Engineer: The target is a UPF0033 domain-containing protein from Carboxydothermus. Where does our antibody Fv sit on it?

Analyst: Across a helix, a glutamate-rich strand and the adjoining loop. Nothing here is assayed: structures and binding effects are all model predictions.

Engineer: The target sequence is MKVIKTIDLREYVCPMTYVILQAEIANLNSGDKIAAILAGKNTLADVTKSLKMDGHRVEKIEEEGEEIYKIIITVK

The starting Fv is VH: EVQLVESGGGLVQPGGSLRLSCAASGFTFKDDYIHWVRKAPGKGLEWVARIHPSTGYTRYADSVKGRFTISADTSKNTAYLQMNSLRAEDTAVYYCSRGDLELLGPITYWGQGTLVTVSS VL: DIQMTQSPSSLSASVGDRVTITCRASQDISNWLAWYQEKPGKAPKLLIYSADTLESGVPSRFSGSRSGTDFTLTISSLQPEDFATYYCQQDLNAPLTFGQGTKVEIK

Modelled complex:
């Protein structure tokens, strides 16, 4: 996967986490890949659900440390 | 179809070592968790270890920490459990299992298990 | 570590009975609880994940619910194939602890 940007969202909680991610995605083109770094399984669940509801594809979920997740997203 | 096939179980003396293998097919091996879970005679299920093969990140139960090592070879779609300093209480059926990260981690498939017996 | 206290340890029931099994987590685990079925000589099988979501291919007589840190598996009308041992597991954080199990036996 060729990711053009990685954004660290670990300091935020939903809904702000997703608001910030949406703003980053709005600057991207359809088919672009962006990575997001998330803290905690609850945030991971909320963000992935919101991405799918908005039509984006979650390509991959990686656990990089205890409660640290990296997701790779293809923009719709 | 998802398949997980364990091998390498057997009889071993206390203090000995054994390496279990788990050959996987039918899913994207490197993108999901692989777990080892055991069931000792007359006891319930006990989670042993997991690995995320894509990152190599591992976690262990306290009962096996320092003695067991989980690993993965993504080129062979195979996970391993190296068991050292074995004790009688390690006697169990050992299951390899898949934790589905798209569903945020539940164990969606279990192998059939391999028996490890630690006895003098 | 998160402790999972499962009850009862065993129960006897007849075909057609409503069966309820409970697990309590020692701390808040949100909805991160799964239920598994184990039959003698067979590998365990996932029934329910995220506390209340039925796994594909699992009969609708199985359901799960959550109230705080208390979780319930219900079998609305027990069938002959449901005599088995049932386990809850928290999957919020490693170590991914199981409850002690509940053996459901024919009366």
């Amino acid at each position: 996967m060729k990711v053009i940007k990685t954004i660290d969202l670990r300091e935020y909680v939903c809904p702000m986490t997703y608001v910030i991610l949406q703003a980053e995605i709005a600057n991207l083109n359809s088919g672009d890949k962006i990575a997001a770094i998330l803290a905690g399984k609850n945030t991971l669940a909320d963000v992935t659900k919101s991405l799918k509801m908005d039509g984006h594809r979650v390509e991959k979920i990686e656990e990089e440390g205890e409660e640290i997740y990296k997701i790779i997203i293809t923009v719709k | 179809e998802v398949q997980l096939v364990e091998s390498g179980g057997g009889l071993v003396q206390p203090g000995g070592s054994l390496r279990l293998s788990c050959a996987a097919s039918g899913f994207t091996f490197k993108d999901d968790y692989i777990h080892w879970v055991r069931k000792a005679p007359g006891k319930g299920l006990e989670w042993v270890a997991r690995i995320h093969p894509s990152t190599g990140y591992t976690r262990y139960a306290d009962s096996v920490k320092g003695r067991f090592t989980i690993s993965a070879d993504t080129s062979k779609n195979t996970a391993y459990l190296q068991m050292n300093s074995l004790r009688a209480e390690d006697t169990a059926v050992y299951y390899c299992s898949r934790g589905d990260l798209e569903l945020l981690g539940p164990i969606t498939y279990w192998g059939q298990g391999t028996l490890v017996t630690v006895s003098s | 570590d998160i402790q999972m206290t499962q009850s009862p340890s065993s129960l006897s029931a007849s075909v057609g009975d409503r069966v309820t099994i409970t697990c309590r987590a020692s701390q808040d685990i949100s909805n991160w609880l799964a239920w598994y079925q184990e039959k003698p000589g067979k590998a365990p099988k996932l029934l329910i994940y995220s506390a209340d979501t039925l796994e594909s291919g699992v009969p609708s007589r199985f359901s799960g619910s959550r109230s705080g840190t208390d979780f319930t598996l219900t079998i609305s009308s027990l069938q002959p194939e449901d005599f088995a041992t049932y386990y809850c597991q928290q999957d919020l954080n490693a170590p991914l602890t199981f409850g002690q199990g509940t053996k459901v036996e024919i009366k």

Analyst: Numbering is sequential along each chain, and residues without a VH or VL label are the target's. CDR-H1 and CDR-H2 follow the strand and loop from Lys60 to Glu66, while CDR-H3 and VL meet the helix around Lys41.

Engineer: What does the first round, VH His52Arg/Leu104Ile, do?

Analyst: Computed binding goes down sharply. In the start, VH His52 in CDR-H2 lies against Glu62, and VH Leu104 in CDR-H3 covers Leu44 and Ala45. Arginine may be too long despite its suitable charge, but the variant has no reliable pose to check.

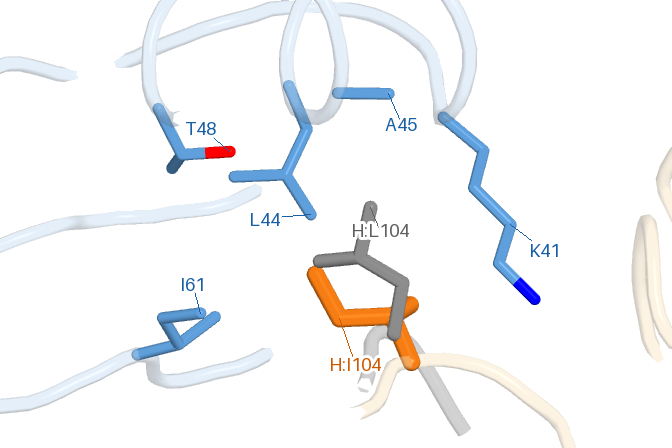
VH Leu104Ile overlaid on the earlier pose near Leu44 and Ala45, with the old side chain gray, the new orange and target residues blue. Throughout, dashed lines are the polar contacts of just the one model drawn; the description keeps to bonds found in a majority of the models.

Engineer: And VH Glu102Asp with VL Ser30Asn/Asp91Ala/Leu92Phe?

Analyst: Predicted binding is much weaker, and the placement uncertain. Alanine cannot keep the salt bridge from VL Asp91 in CDR-L3 to Lys41, a plausible cost. The other positions only graze the target.

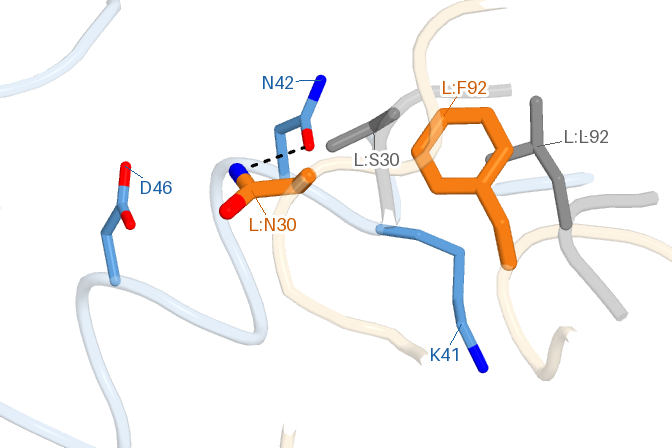
VL Leu92Phe and Ser30Asn with Lys41, Asn42 and Asp46.

Engineer: What about VH Tyr57Leu with VL Ser30Lys/Leu92Ile?

Analyst: Predicted binding is reduced. VH Tyr57 in CDR-H2 rests on Glu63, Gly65 and Glu66, and hydrogen-bonds to the Glu66 backbone. Leucine may cover that stretch less well than a flat ring, though no dependable pose emerges.

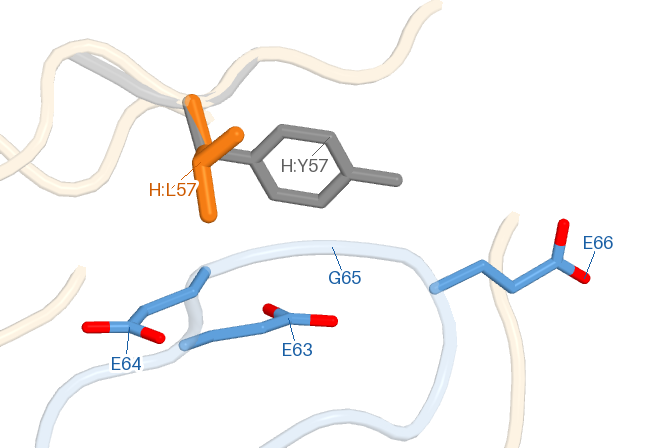
VH Tyr57Leu overlaid on the earlier pose along Glu63 to Glu66.

Engineer: How does VH Tyr33Val/Tyr57Glu/Leu101Val fare?

Analyst: It is predicted to be very damaging, with no settled pose. Valine cannot make the hydrogen bond from VH Tyr33 in CDR-H1 to Glu63, and VH Glu57 would bring negative charge to an acidic surface. Either could contribute.

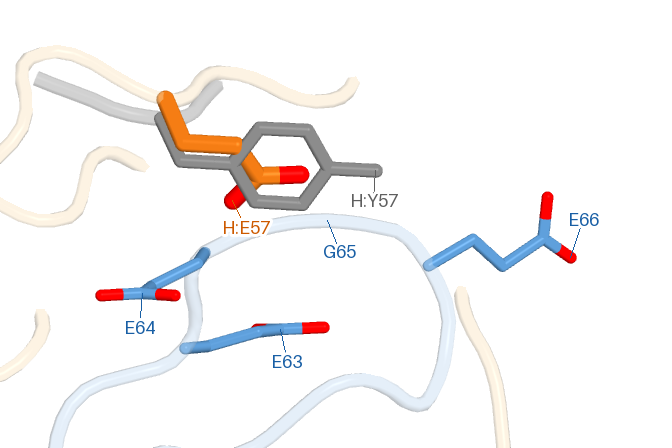
VH Tyr57Glu overlaid on the earlier pose along Glu63 to Glu66.

Engineer: Then VH His52Arg/Ser54Tyr/Arg59Asn/Leu101Gly?

Analyst: The predicted effect is strongly negative. In CDR-H2, VH Ser54 hydrogen-bonds to Lys60 and Glu62, and VH Arg59 pairs with Glu66. Added bulk and a lost ion pair are possible causes, but the new geometry is unresolved.

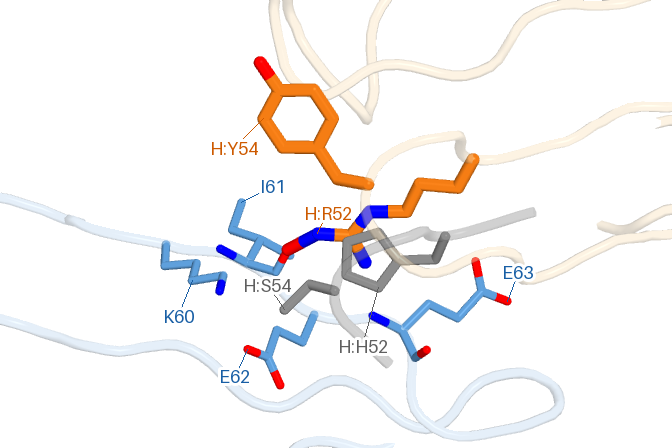
VH His52Arg and Ser54Tyr beside Lys60 to Glu63.

Engineer: What happens with VH Ser54Gly/Leu101Ile and VL Trp32Gln/Leu92Ile?

Analyst: Computed binding goes far down, without a trustworthy pose. Glycine removes the VH Ser54 hydroxyl. VL Trp32 in CDR-L1 covers Lys41 and Ala45 and hydrogen-bonds to Asn42, and glutamine probably cannot replace so broad a surface.

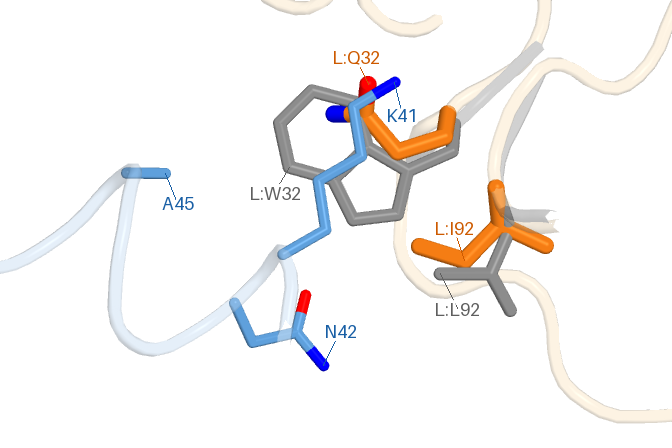
VL Trp32Gln and Leu92Ile overlaid on the earlier pose near Lys41, Asn42 and Ala45.

Engineer: And VH Leu101Met/Leu104Gly?

Analyst: Predicted binding is essentially unchanged, so the start remains the working design. VH Gly104 keeps the backbone hydrogen bond to Lys41 but gives up Leu44 and Ala45. VH Met101 packs against Ile61 and Glu62, where leucine only brushed Ile61, and VH Glu102 gains a salt bridge to Lys52. These CDR-H3 changes may cancel out.

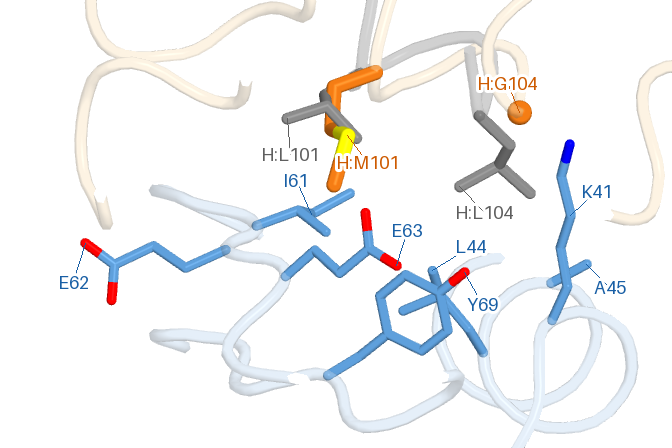
VH Leu104Gly and Leu101Met with Lys41, Leu44, Ala45, Ile61 and Glu62.

Engineer: What about VH Thr55Arg/Glu102Gln?

Analyst: Predicted binding is much stronger, and this becomes the working design. VH Thr55 in CDR-H2 touched Glu62 and hydrogen-bonded to the Glu63 backbone; arginine bonds to the backbones of both Glu63 and Glu64. VH Gln102 packs against Ile61 and hydrogen-bonds to its backbone, where glutamate hardly made contact. An amide can donate to a backbone carbonyl as a carboxylate cannot, and both mutations plausibly suit an acidic surface. The gain comes despite VH Arg50 losing its salt bridge to Glu63.

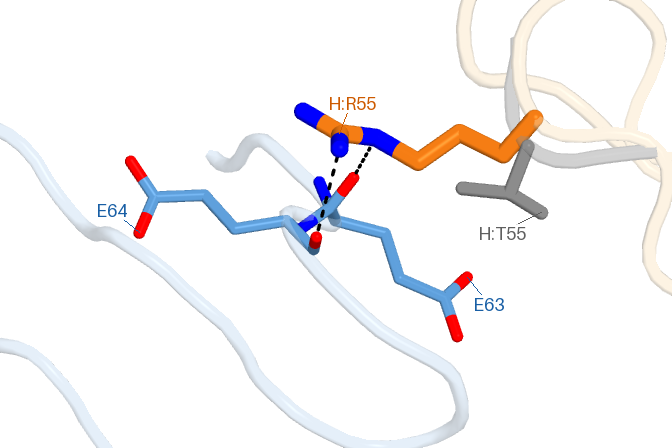
VH Thr55Arg near Glu63 and Glu64, with the old binder overlaid on the new pose.

Engineer: From there, VH Arg55Thr/Tyr57Phe?

Analyst: Predicted binding is weaker, so the working design stays. VH Thr55 loses the Glu64 backbone bond, and VH Phe57 keeps ring packing but has no hydroxyl for Glu66. VH Gln102 also loses its bond to Ile61. These losses apparently outweigh the restored VH Arg50 bridge.

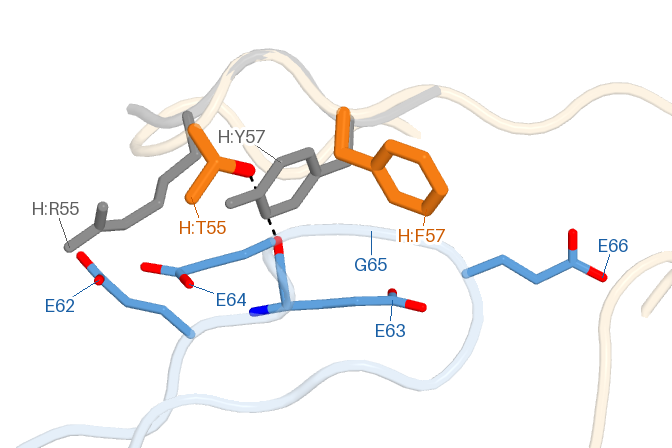
VH Tyr57Phe and Arg55Thr along Glu62 to Glu66, with the old binder overlaid on the new pose.

Engineer: And VH His52Gln/Arg55Thr/Tyr57Phe/Thr108Ala?

Analyst: This is predicted to be advantageous and becomes the working design. VH Gln52 hydrogen-bonds to the backbones of Ile61 and Glu63, where histidine was only skimming Glu63. VH Thr55 rests on Glu62, VH Phe57 covers Glu63 to Gly65, and VH Arg50 and Arg59 pair with Glu63 and Glu67. Only VH His52Gln/Thr108Ala separates this from the previous round. Since VH Ala108 makes no steady contact, glutamine is the likelier cause.

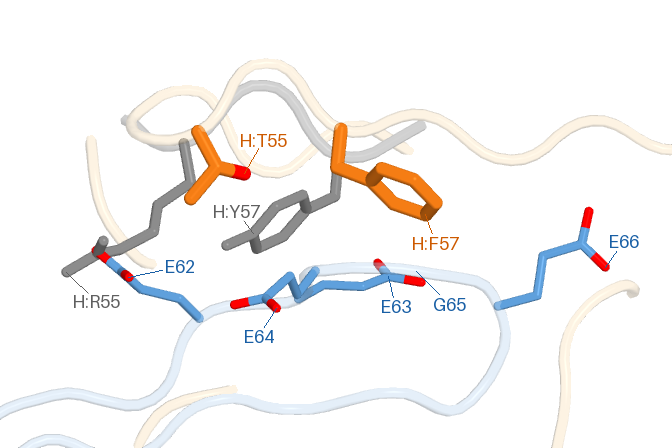
VH Tyr57Phe and Arg55Thr beside Glu62 to Glu66, with the old binder overlaid on the new pose.

Engineer: How about VH Gly99Glu with VL Asn31Phe/Thr53Arg?

Analyst: Predicted binding is improved, and all these mutations join the working design. VH Glu99 in CDR-H3 forms a salt bridge with Lys41, where glycine offered no side chain, and VH Asp31 pairs with Lys60 again. These ion pairs may account for the gain. Neither VL position holds a steady contact before or after, so their share is unexplained.

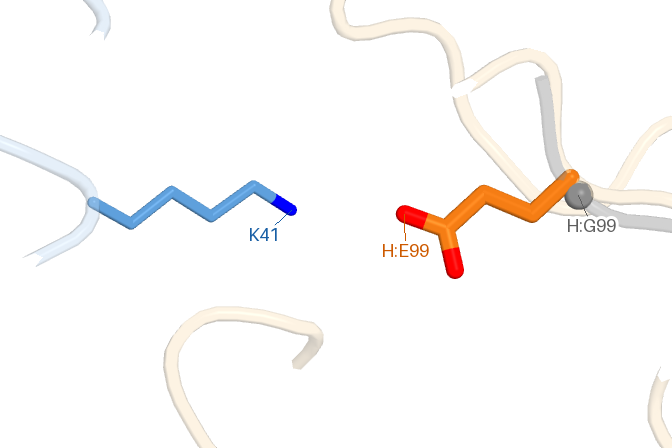
VH Gly99Glu with Lys41.

Engineer: What does VH Arg50Ile/Arg59His with VL Leu92Arg do?

Analyst: Computed binding goes down steeply, leaving no convincing pose. The CDR-H2 arginines that paired with Glu63 and Glu67 are gone, and VL Arg92 would put positive charge near Lys41. Both changes probably work against the charge pattern.

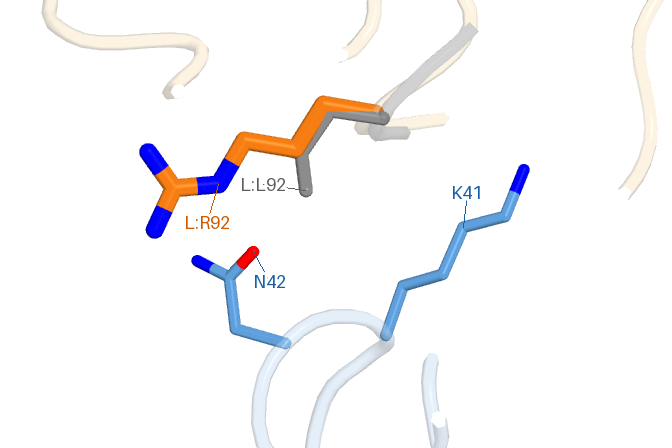
VL Leu92Arg overlaid on the earlier pose near Lys41 and Asn42.

Engineer: And VH Arg59Leu/Glu99Asp with VL Asn93Asp?

Analyst: Predicted binding is greatly reduced, and the pose is uncertain. VH Leu59 cannot pair with Glu67, and VL Asp93 puts an acid where asparagine touched that same glutamate. The shorter VH Asp99 may also fall short of Lys41.

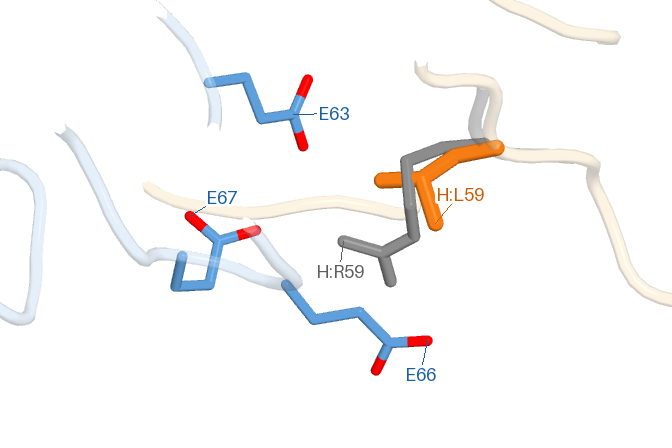
VH Arg59Leu overlaid on the earlier pose near Glu63, Glu66 and Glu67.

Engineer: What about VH Arg50Leu/Thr55Val?

Analyst: The pair is predicted to be highly damaging, with no firm placement. Leucine removes the charge facing Glu63, and valine removes a hydroxyl beside Glu62. The lost charge is a suspect, though an earlier round gains without that salt bridge.

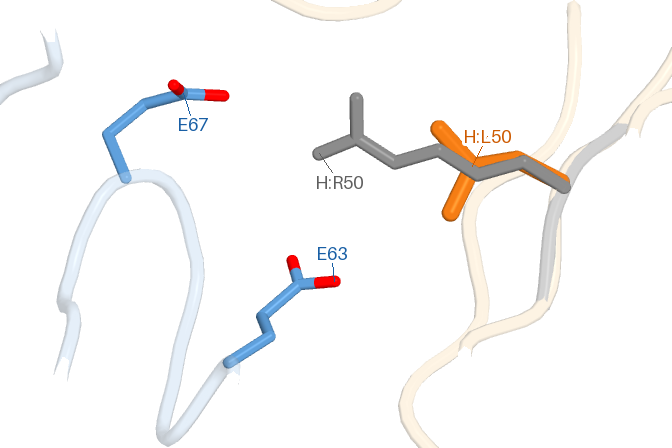
VH Arg50Leu overlaid on the earlier pose near Glu63 and Glu67.

Engineer: And VH Phe57Lys/Leu104Val with VL Leu92Gly?

Analyst: Predicted binding is far weaker. VH Lys57 touches Glu63 and Glu64 but loses Gly65 and forms no salt bridge. VH Val104 keeps Ala45 while losing Leu44 and Ile61, and VL Gly92 remains peripheral. VH Gln102 trades its Ile61 hydrogen bond for bonds to Lys52. Positive charge seemingly cannot make up for these losses.

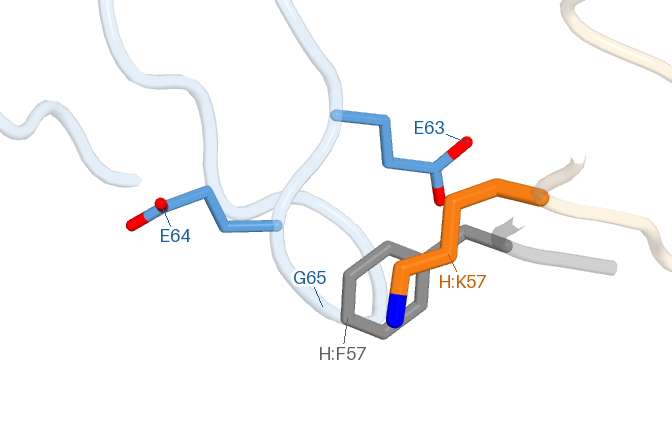
VH Phe57Lys beside Glu63, Glu64 and Gly65.

Engineer: Which design is best overall?

Analyst: The one carrying VH His52Gln/Tyr57Phe/Gly99Glu/Glu102Gln/Thr108Ala and VL Asn31Phe/Thr53Arg. Its predicted binding is much stronger than the start's, and its interface is modelled with confidence.

The sequence is VH: EVQLVESGGGLVQPGGSLRLSCAASGFTFKDDYIHWVRKAPGKGLEWVARIQPSTGFTRYADSVKGRFTISADTSKNTAYLQMNSLRAEDTAVYYCSREDLQLLGPIAYWGQGTLVTVSS VL: DIQMTQSPSSLSASVGDRVTITCRASQDISFWLAWYQEKPGKAPKLLIYSADRLESGVPSRFSGSRSGTDFTLTISSLQPEDFATYYCQQDLNAPLTFGQGTKVEIK

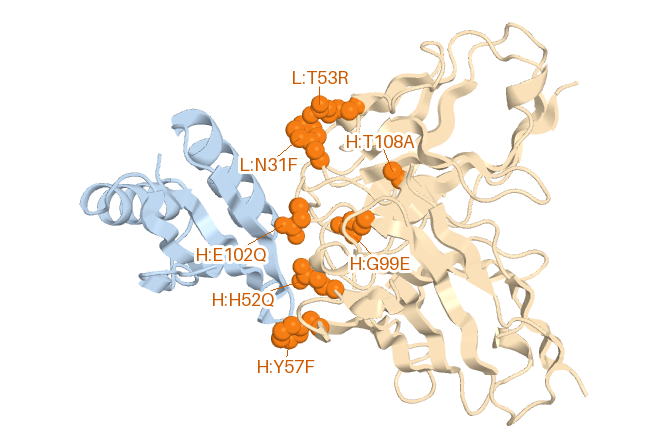
The whole final complex, with the target pale blue, the binder pale orange and side chains that differ from the start as orange spheres.

Engineer: So what does this target want from a binder?

Analyst: Along the strand, the predictions favor glutamines at VH 52 and 102 to bond with exposed backbone, and an aromatic ring at VH 57. They favor matched charges: VH Arg50 for Glu63, VH Arg59 for Glu67, VH Asp31 for Lys60 and VH Glu99 for Lys41. VH Tyr33 adds a hydrogen bond to Glu63, while VL Trp32 and VH Leu104 cover the helix, although glycine at VH 104 is tolerated alongside VH Met101.

They disfavor removing those arginines or aromatic rings, placing arginine at VH 52, and adding acids by the acidic loop or positive charge by Lys41. Every round combines mutations, so each single-position preference remains an inference.